The starting design was a 125-residue nanobody (VHH) modelled against a cupin type-2 domain-containing protein from Actinomycetes, with all three CDR loops resting on a largely acidic patch of helices and loops.

Target sequence: MSAPSLGQHVMVGKLPTTFEVLADQVADAYSVVRQIIPPAVLMLPHTHENEDQVAIVLRGHLGVLVGAREWTVGPGEIAVRPRGLVHSVWNATSEDVEILEITSPGGFEHYFVSMGDLTARDALAQAPQLAAEWRISQSPEIAARLAEQFGVAL

Starting nanobody: QVQLVESGGGSVQAGGSLRLSCAASGSTFRIFIVGWFRQAPGKEREGVAALRTRIGKTYYADSVKGRFTVSLDNAKNTVYLQMNSLKPEDTALYYCAARVYLTDKYLDPSEYNYWGQGTQVTVSA

Predicted complex (target, then binder):
Amino acid sequence: MSAPSLGQHVMVGKLPTTFEVLADQVADAYSVVRQIIPPAVLMLPHTHENEDQVAIVLRGHLGVLVGAREWTVGPGEIAVRPRGLVHSVWNATSEDVEILEITSPGGFEHYFVSMGDLTARDALAQAPQLAAEWRISQSPEIAARLAEQFGVAL
Amino acid sequence: QVQLVESGGGSVQAGGSLRLSCAASGSTFRIFIVGWFRQAPGKEREGVAALRTRIGKTYYADSVKGRFTVSLDNAKNTVYLQMNSLKPEDTALYYCAARVYLTDKYLDPSEYNYWGQGTQVTVSA
Repeated sequence: MSAPSLGQHVMVGKLPTTFEVLADQVADAYSVVRQIIPPAVLMLPHTHENEDQVAIVLRGHLGVLVGAREWTVGPGEIAVRPRGLVHSVWNATSEDVEILEITSPGGFEHYFVSMGDLTARDALAQAPQLAAEWRISQSPEIAARLAEQFGVAL
Repeated sequence: QVQLVESGGGSVQAGGSLRLSCAASGSTFRIFIVGWFRQAPGKEREGVAALRTRIGKTYYADSVKGRFTVSLDNAKNTVYLQMNSLKPEDTALYYCAARVYLTDKYLDPSEYNYWGQGTQVTVSA
């Protein structure tokens, strides 16, 4: 496992991910990755103890859950996902969704690099231990509901 | 994987000084915060000091402010705890710990991922 580098590309599960801003460029204030979410993909619903995330949609229409609220975010629009609330995103459309994912505070690019390593090694069974290390709790029961409701899958 | 090894503990009289060292190895690029913790017999582990390794900002428990200083030598991947004006109540097993993400709970031991084995500090009256 290696340090994230600017412009690096990894697969985070099913998501092509490119590192656009690293924490060391901005005094650890935030990081930015660009992600493509293919059709029918659902990200496992989860809650961050220590990070807030903002998704800016560059193209496509993104399904979003934050707490109890579900809605759709289109190009140029923003989804704010505060820590302490369960959140998830999915692509229920037939086209790719592309987002910028801003995470504050910085350092979360290390989580993405670690997920990229697990993906490349076909070791995603270890993802729960990584999530626990980052104090990210997972909500698989919500995943089942969203999968059925929107025709999407993890 | 991150490994941490403390050294520099020992016995001193009240008013004396010690410097503890915490040498980090392995995937040290993952470390965002190093903290120092201590545990006296019969007491819970408590936070003493912490350092944000990339920007150098430091945090201290009220009981040690002005007496303890945490610092970093990047070339050696080593964090130091300089302990001055030591008191008998500073007697404890001292641990360094590393955290691989940022938080505002710098002195909370439950927030730290990797721990050293500890080094004993004994301060006699």

Numbering runs sequentially along each chain and follows no antibody scheme. CDR1 lay against the target's N-terminus and His110, CDR2 faced target Ala27 and Asp28, and CDR3 stretched from target Glu49 and Asn50 to Glu133, Trp134 and Arg135. Every gain, loss or lack of change described here, like every structure, was computed rather than measured.

## Step 1: p.Arg30Phe

Binder Arg30, in CDR1, rested on target Met1 and formed a salt bridge with target Glu133. Its replacement by phenylalanine was predicted to be harmful. The variant could not be placed reliably, but an uncharged ring cannot keep a salt bridge, which may account for the loss.

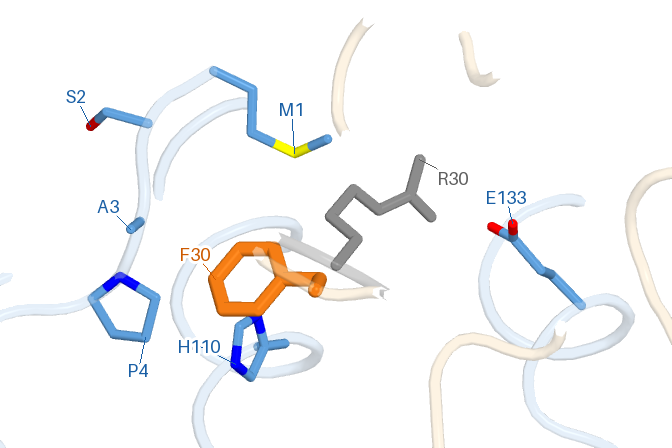
Edit p.Arg30Phe laid onto the earlier pose near target Met1 and Glu133, with the old side chain gray, the new one orange and target residues blue. Throughout, dashed lines are the polar contacts of just the one model drawn; a bond that most other predictions lack is treated as absent in the text.

## Step 2: p.Tyr101Asp

Aspartate replaced the CDR3 tyrosine that lay against target Asn50, Trp134 and Arg135. Predicted affinity fell, and no dependable pose emerged. The edit probably cost a broad packing surface while bringing negative charge to an already acidic region.

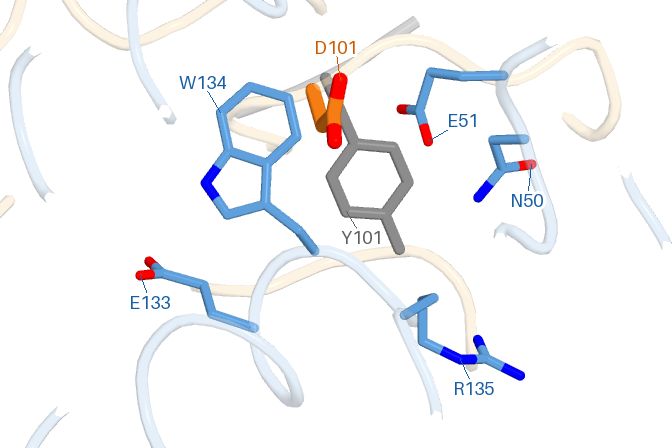
Edit p.Tyr101Asp superimposed on the earlier pose, with target Asn50, Trp134 and Arg135.

## Step 3: p.Tyr114Lys

Tyr114, at the end of the binder's CDR3, hydrogen-bonded to target Glu133. The lysine variant scored below the starting design, and its placement was uncertain. Although lysine complements glutamate in charge, a flexible chain may have been a poor substitute for a hydroxyl held in position by a rigid ring.

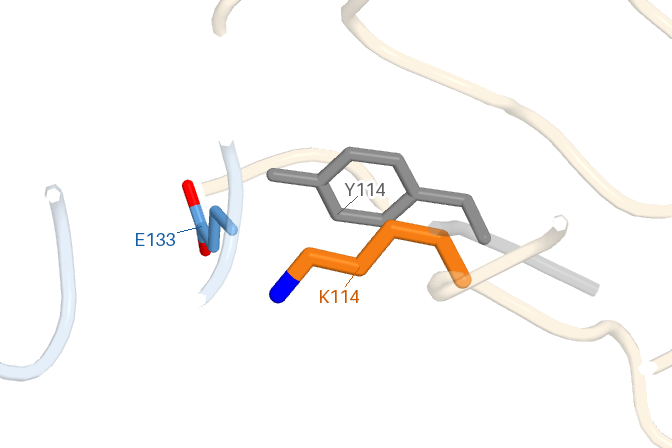
Edit p.Tyr114Lys beside target Glu133.

## Step 4: p.Arg54Pro

In CDR2, binder Arg54 leaned on target Asp28. Proline here was expected to reduce affinity. The new contacts could not be established, though proline offers the aspartate no hydrogen bond donor and might also have distorted the loop.

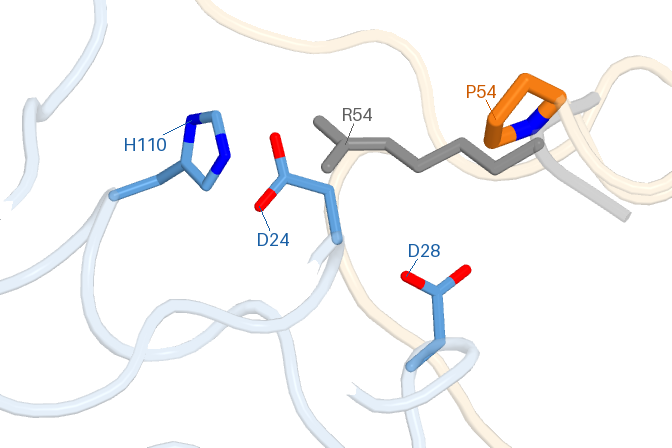
Edit p.Arg54Pro laid onto the earlier pose, near target Asp24 and Asp28.

## Step 5: p.Arg54Tyr

The same arginine next to target Asp28 became tyrosine. This was predicted to be deleterious, and the binding geometry was left unresolved. A stiff, bulky ring may have been unable to present its polar group to the acidic surface.

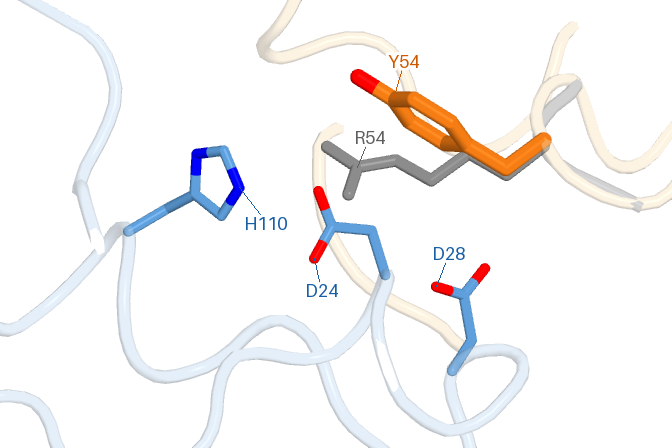
Edit p.Arg54Tyr overlaid on the earlier pose, with target Asp24, Asp28 and His110.

## Step 6: p.Leu102Phe

Binder Leu102, in CDR3, nestled against target Asp28 and Pro105. With phenylalanine in its place, predicted affinity fell. There was no trustworthy pose to inspect, but since both residues are hydrophobic, size or shape was the likelier problem.

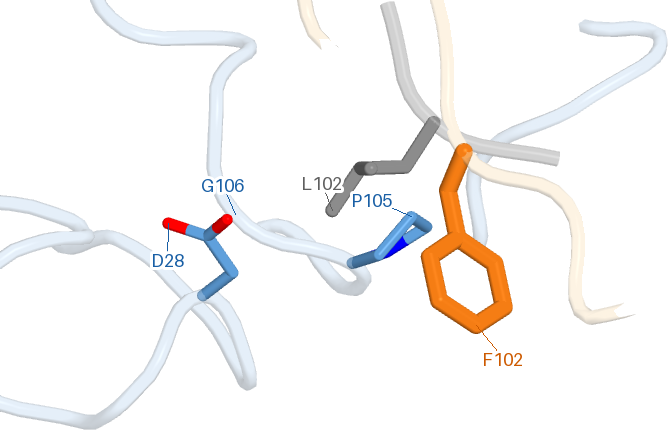
Edit p.Leu102Phe with target Asp28, Pro105 and Gly106.

## Step 7: p.Val100Met

Methionine replaced the CDR3 valine that sat against target Glu133. The variant scored below the running best and could not be positioned with confidence. Perhaps the site favored a compact, branched side chain over a long, flexible one.

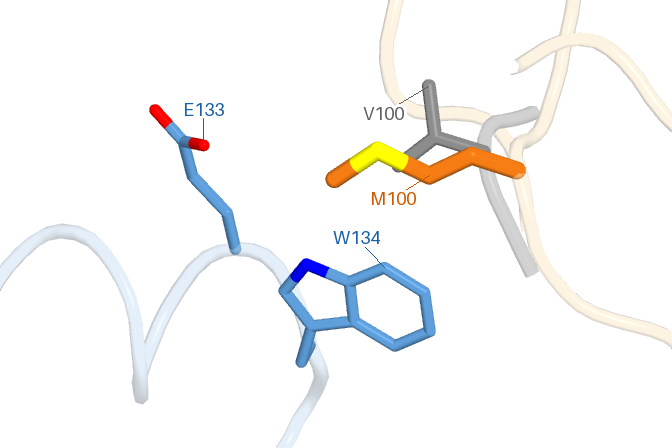
Edit p.Val100Met near target Glu133 and Trp134.

## Step 8: p.Phe32Leu

The ring of binder Phe32, in CDR1, covered target Asp28, Gly107 and His110. Changing it to leucine was predicted to be harmful. The resulting pose was unreliable, but a flat ring plausibly fitted over glycine and histidine better than a smaller aliphatic group could.

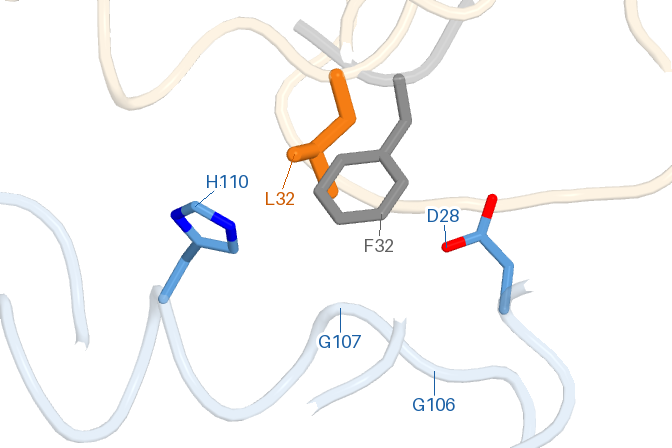
Edit p.Phe32Leu with target Asp28, Gly107 and His110.

## Step 9: p.Phe29Leu

Binder Phe29, also in CDR1, touched target Ser2, Ala3 and His110. Leucine at this position was expected to reduce affinity, so the starting design remained the running best. No clear pose was obtained, but leucine may have been too small to span the N-terminus and the neighboring helix.

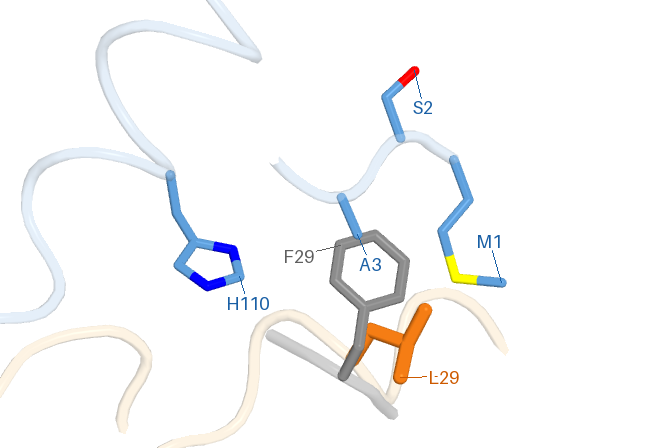
Edit p.Phe29Leu beside target Ser2, Ala3 and His110.

## Step 10: p.Phe29Trp

The same phenylalanine, against target Ser2, Ala3 and His110, became tryptophan. Predicted affinity rose sharply, and this variant became the running best. Trp29 kept those contacts and extended to target Met1, Pro4 and Val113, while binder Arg54 gained contact with target Asp24. The larger indole probably filled the space between the N-terminus and the helix more completely, burying more nonpolar surface.

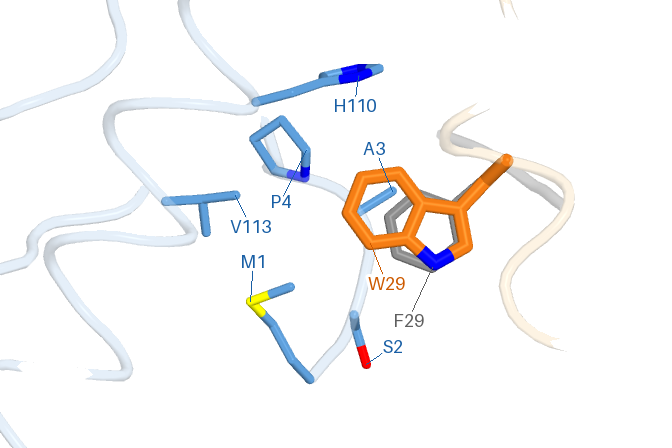
Edit p.Phe29Trp with target Met1 through Pro4, His110 and Val113.

## Step 11: p.Glu111Arg

Binder Glu111, in CDR3, formed a salt bridge with target Arg135 but also sat near the like charge of target Glu49. Reversing its charge was predicted to be beneficial, and the edit was carried forward alongside Trp29.

Arg111 paired with Glu49 and hydrogen-bonded to target Asn50, which lost its hydrogen bond to binder Thr103. The like-charge neighbor was now Arg135. Attraction and repulsion had thus changed partners, and the longer, positive side chain may have suited this mostly acidic site better overall.

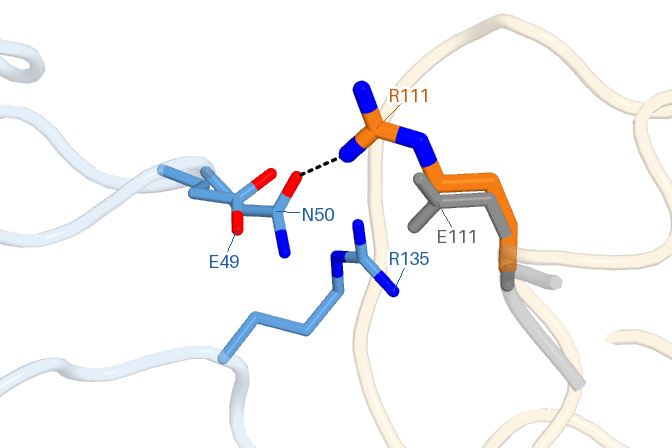
Edit p.Glu111Arg among target Glu49, Asn50 and Arg135.

## Step 12: p.Trp29Phe

In the running best, Trp29 lay against target Met1, Ser2, Ala3, His110 and Val113. Restoring phenylalanine was predicted to be strongly deleterious. The smaller ring reached only Ser2, Ala3 and His110, although binder Arg30 regained contact with Met1. This suggested that the indole's extra reach still mattered with Arg111 present.

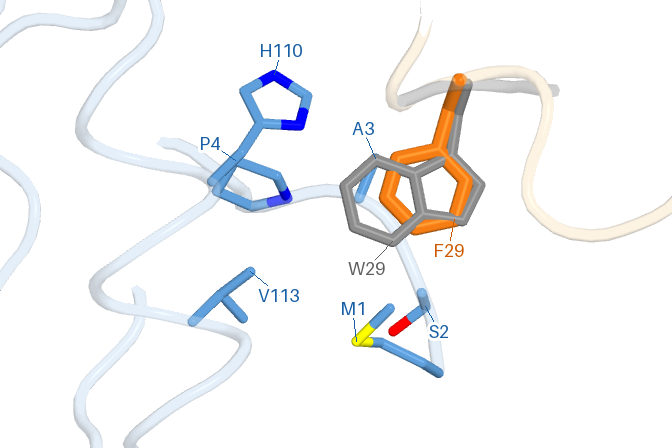
Edit p.Trp29Phe with the target's N-terminal residues, His110 and Val113.

## Step 13: p.Ser110Asn

Binder Ser110, in CDR3, used its backbone to hydrogen-bond to target Arg135. Asparagine was predicted to be neutral and was not adopted. The bond persisted, presumably because a main-chain interaction depends little on which of these side chains is attached.

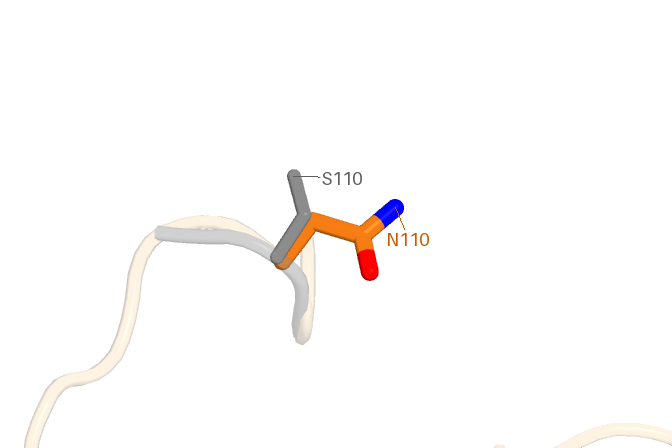
Edit p.Ser110Asn, with no target residue close enough to be drawn.

## Step 14: p.Arg54Asn

By now, binder Arg54 touched target Asp24 and formed a salt bridge with target Asp28. An asparagine variant scored about level with the running best, which kept its arginine. Asn54 lay against Asp28 and hydrogen-bonded to it, so a well-placed donor seemed able to stand in for the positive charge. Proline and tyrosine may have failed to supply one, although they were tested in the starting design.

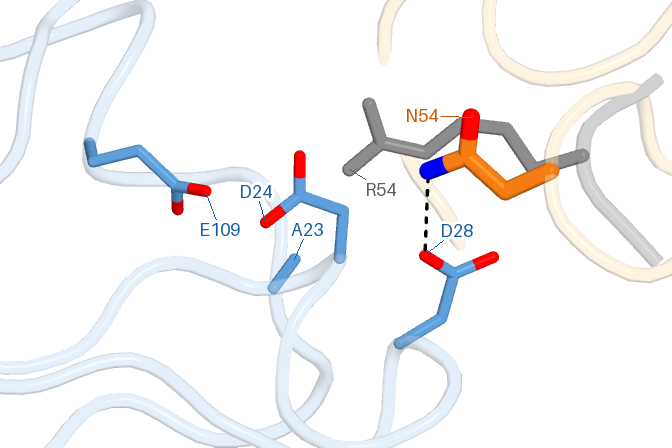
Edit p.Arg54Asn near target Asp24 and Asp28.

## Step 15: p.Trp29Ser

Serine replaced the binder tryptophan that linked the target's N-terminus to His110 and Val113. Predicted affinity fell steeply. Ser29 only grazed target Ala3 and His110, and a new contact between binder Val100 and target Trp134 did not compensate. As with leucine and phenylalanine, the result pointed to a need for a large nonpolar surface here.

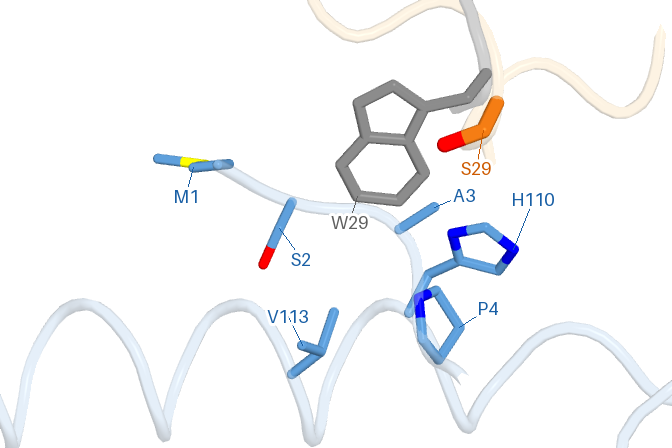
Edit p.Trp29Ser with target Ala3, His110 and Val113.

## Step 16: p.Val100Met

Binder Val100, still against target Glu133, was again changed to methionine, this time alongside Trp29 and Arg111. The variant scored far below the running best and yielded no reliable pose. The edits elsewhere had apparently not made methionine tolerable, though there were no contacts to show why.

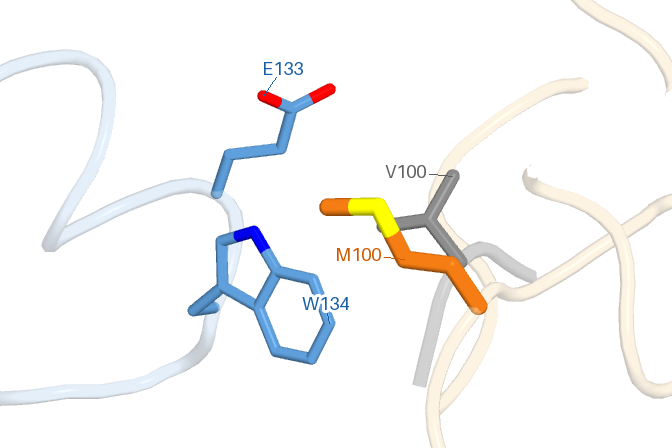
Edit p.Val100Met beside target Glu133 and Trp134.

## Step 17: p.Thr103Gly

Binder Thr103, in CDR3, still rested on target Asn50, without its original hydrogen bond. Removing the side chain was expected to enhance affinity, and the glycine variant became the running best. Gly103 made only glancing contact with target Asn50 and Pro105, and binder Arg111 lost its hydrogen bond to Asn50. These contacts did not explain the gain. Glycine may simply have let the loop adopt a less strained shape.

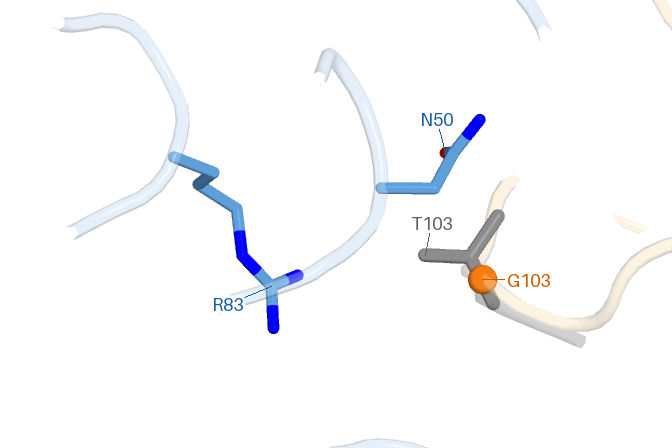
Edit p.Thr103Gly with target Asn50 and Arg83.

## Step 18: p.Tyr101Leu

Leucine replaced binder Tyr101, which lay across target Asn50, Trp134 and Arg135. The edit was predicted to be very harmful and was not kept. Leu101 touched only Trp134. The binder also lost the Arg52 salt bridge to target Asp28, along with the packing of Val100 against target Glu133 and of Arg111 against target Arg135. Such scattered losses suggested that the tyrosine helped seat the whole interface, a role that neither leucine nor aspartate seemed to fill.

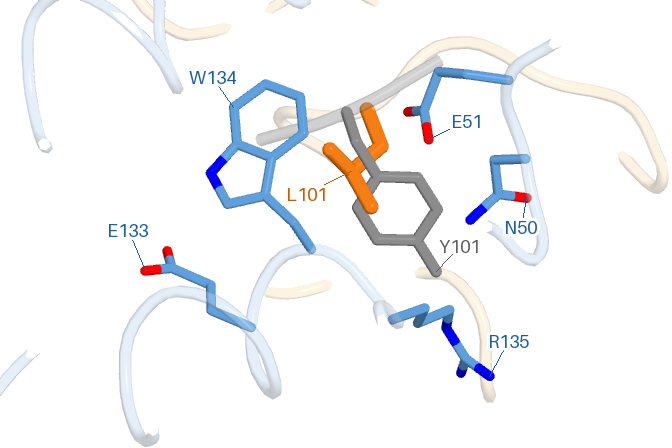
Edit p.Tyr101Leu with target Asn50, Trp134 and Arg135.

## The final design

The best design overall carried p.Phe29Trp/p.Thr103Gly/p.Glu111Arg. It scored far above the start, and its interface was predicted with confidence.

Final nanobody: QVQLVESGGGSVQAGGSLRLSCAASGSTWRIFIVGWFRQAPGKEREGVAALRTRIGKTYYADSVKGRFTVSLDNAKNTVYLQMNSLKPEDTALYYCAARVYLGDKYLDPSRYNYWGQGTQVTVSA

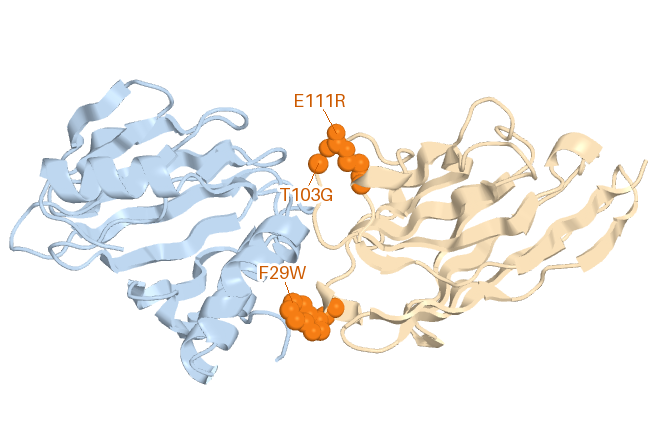
The whole final complex, with the target pale blue, the binder pale orange and the side chains that differ from the start as orange spheres.

## What this target wants from a binder

The predictions favored aromatic anchors. The clearest was tryptophan at binder position 29, spanning the target's N-terminus, His110 and Val113. Binder Tyr101 on target Asn50, Trp134 and Arg135 was another, as was binder Phe32 over target Gly107 and His110.

Around these anchors, the favored designs met the target's acidic groups with positive charges or hydrogen bond donors: Arg30 and Tyr114 for target Glu133, Arg111 for target Glu49, and arginine or asparagine at position 54 for target Asp28. Binder Arg52 also paired with Asp28 but was never edited. Within CDR3, the predictions preferred compact Val100 and Leu102 and a glycine at 103, while position 110 accepted serine or asparagine.

The changes to avoid, by the same predictions, were smaller side chains at the aromatic anchors, methionine at 100 or phenylalanine at 102, proline or tyrosine at 54, and phenylalanine at 30 or lysine at 114 in place of the partners of target Glu133.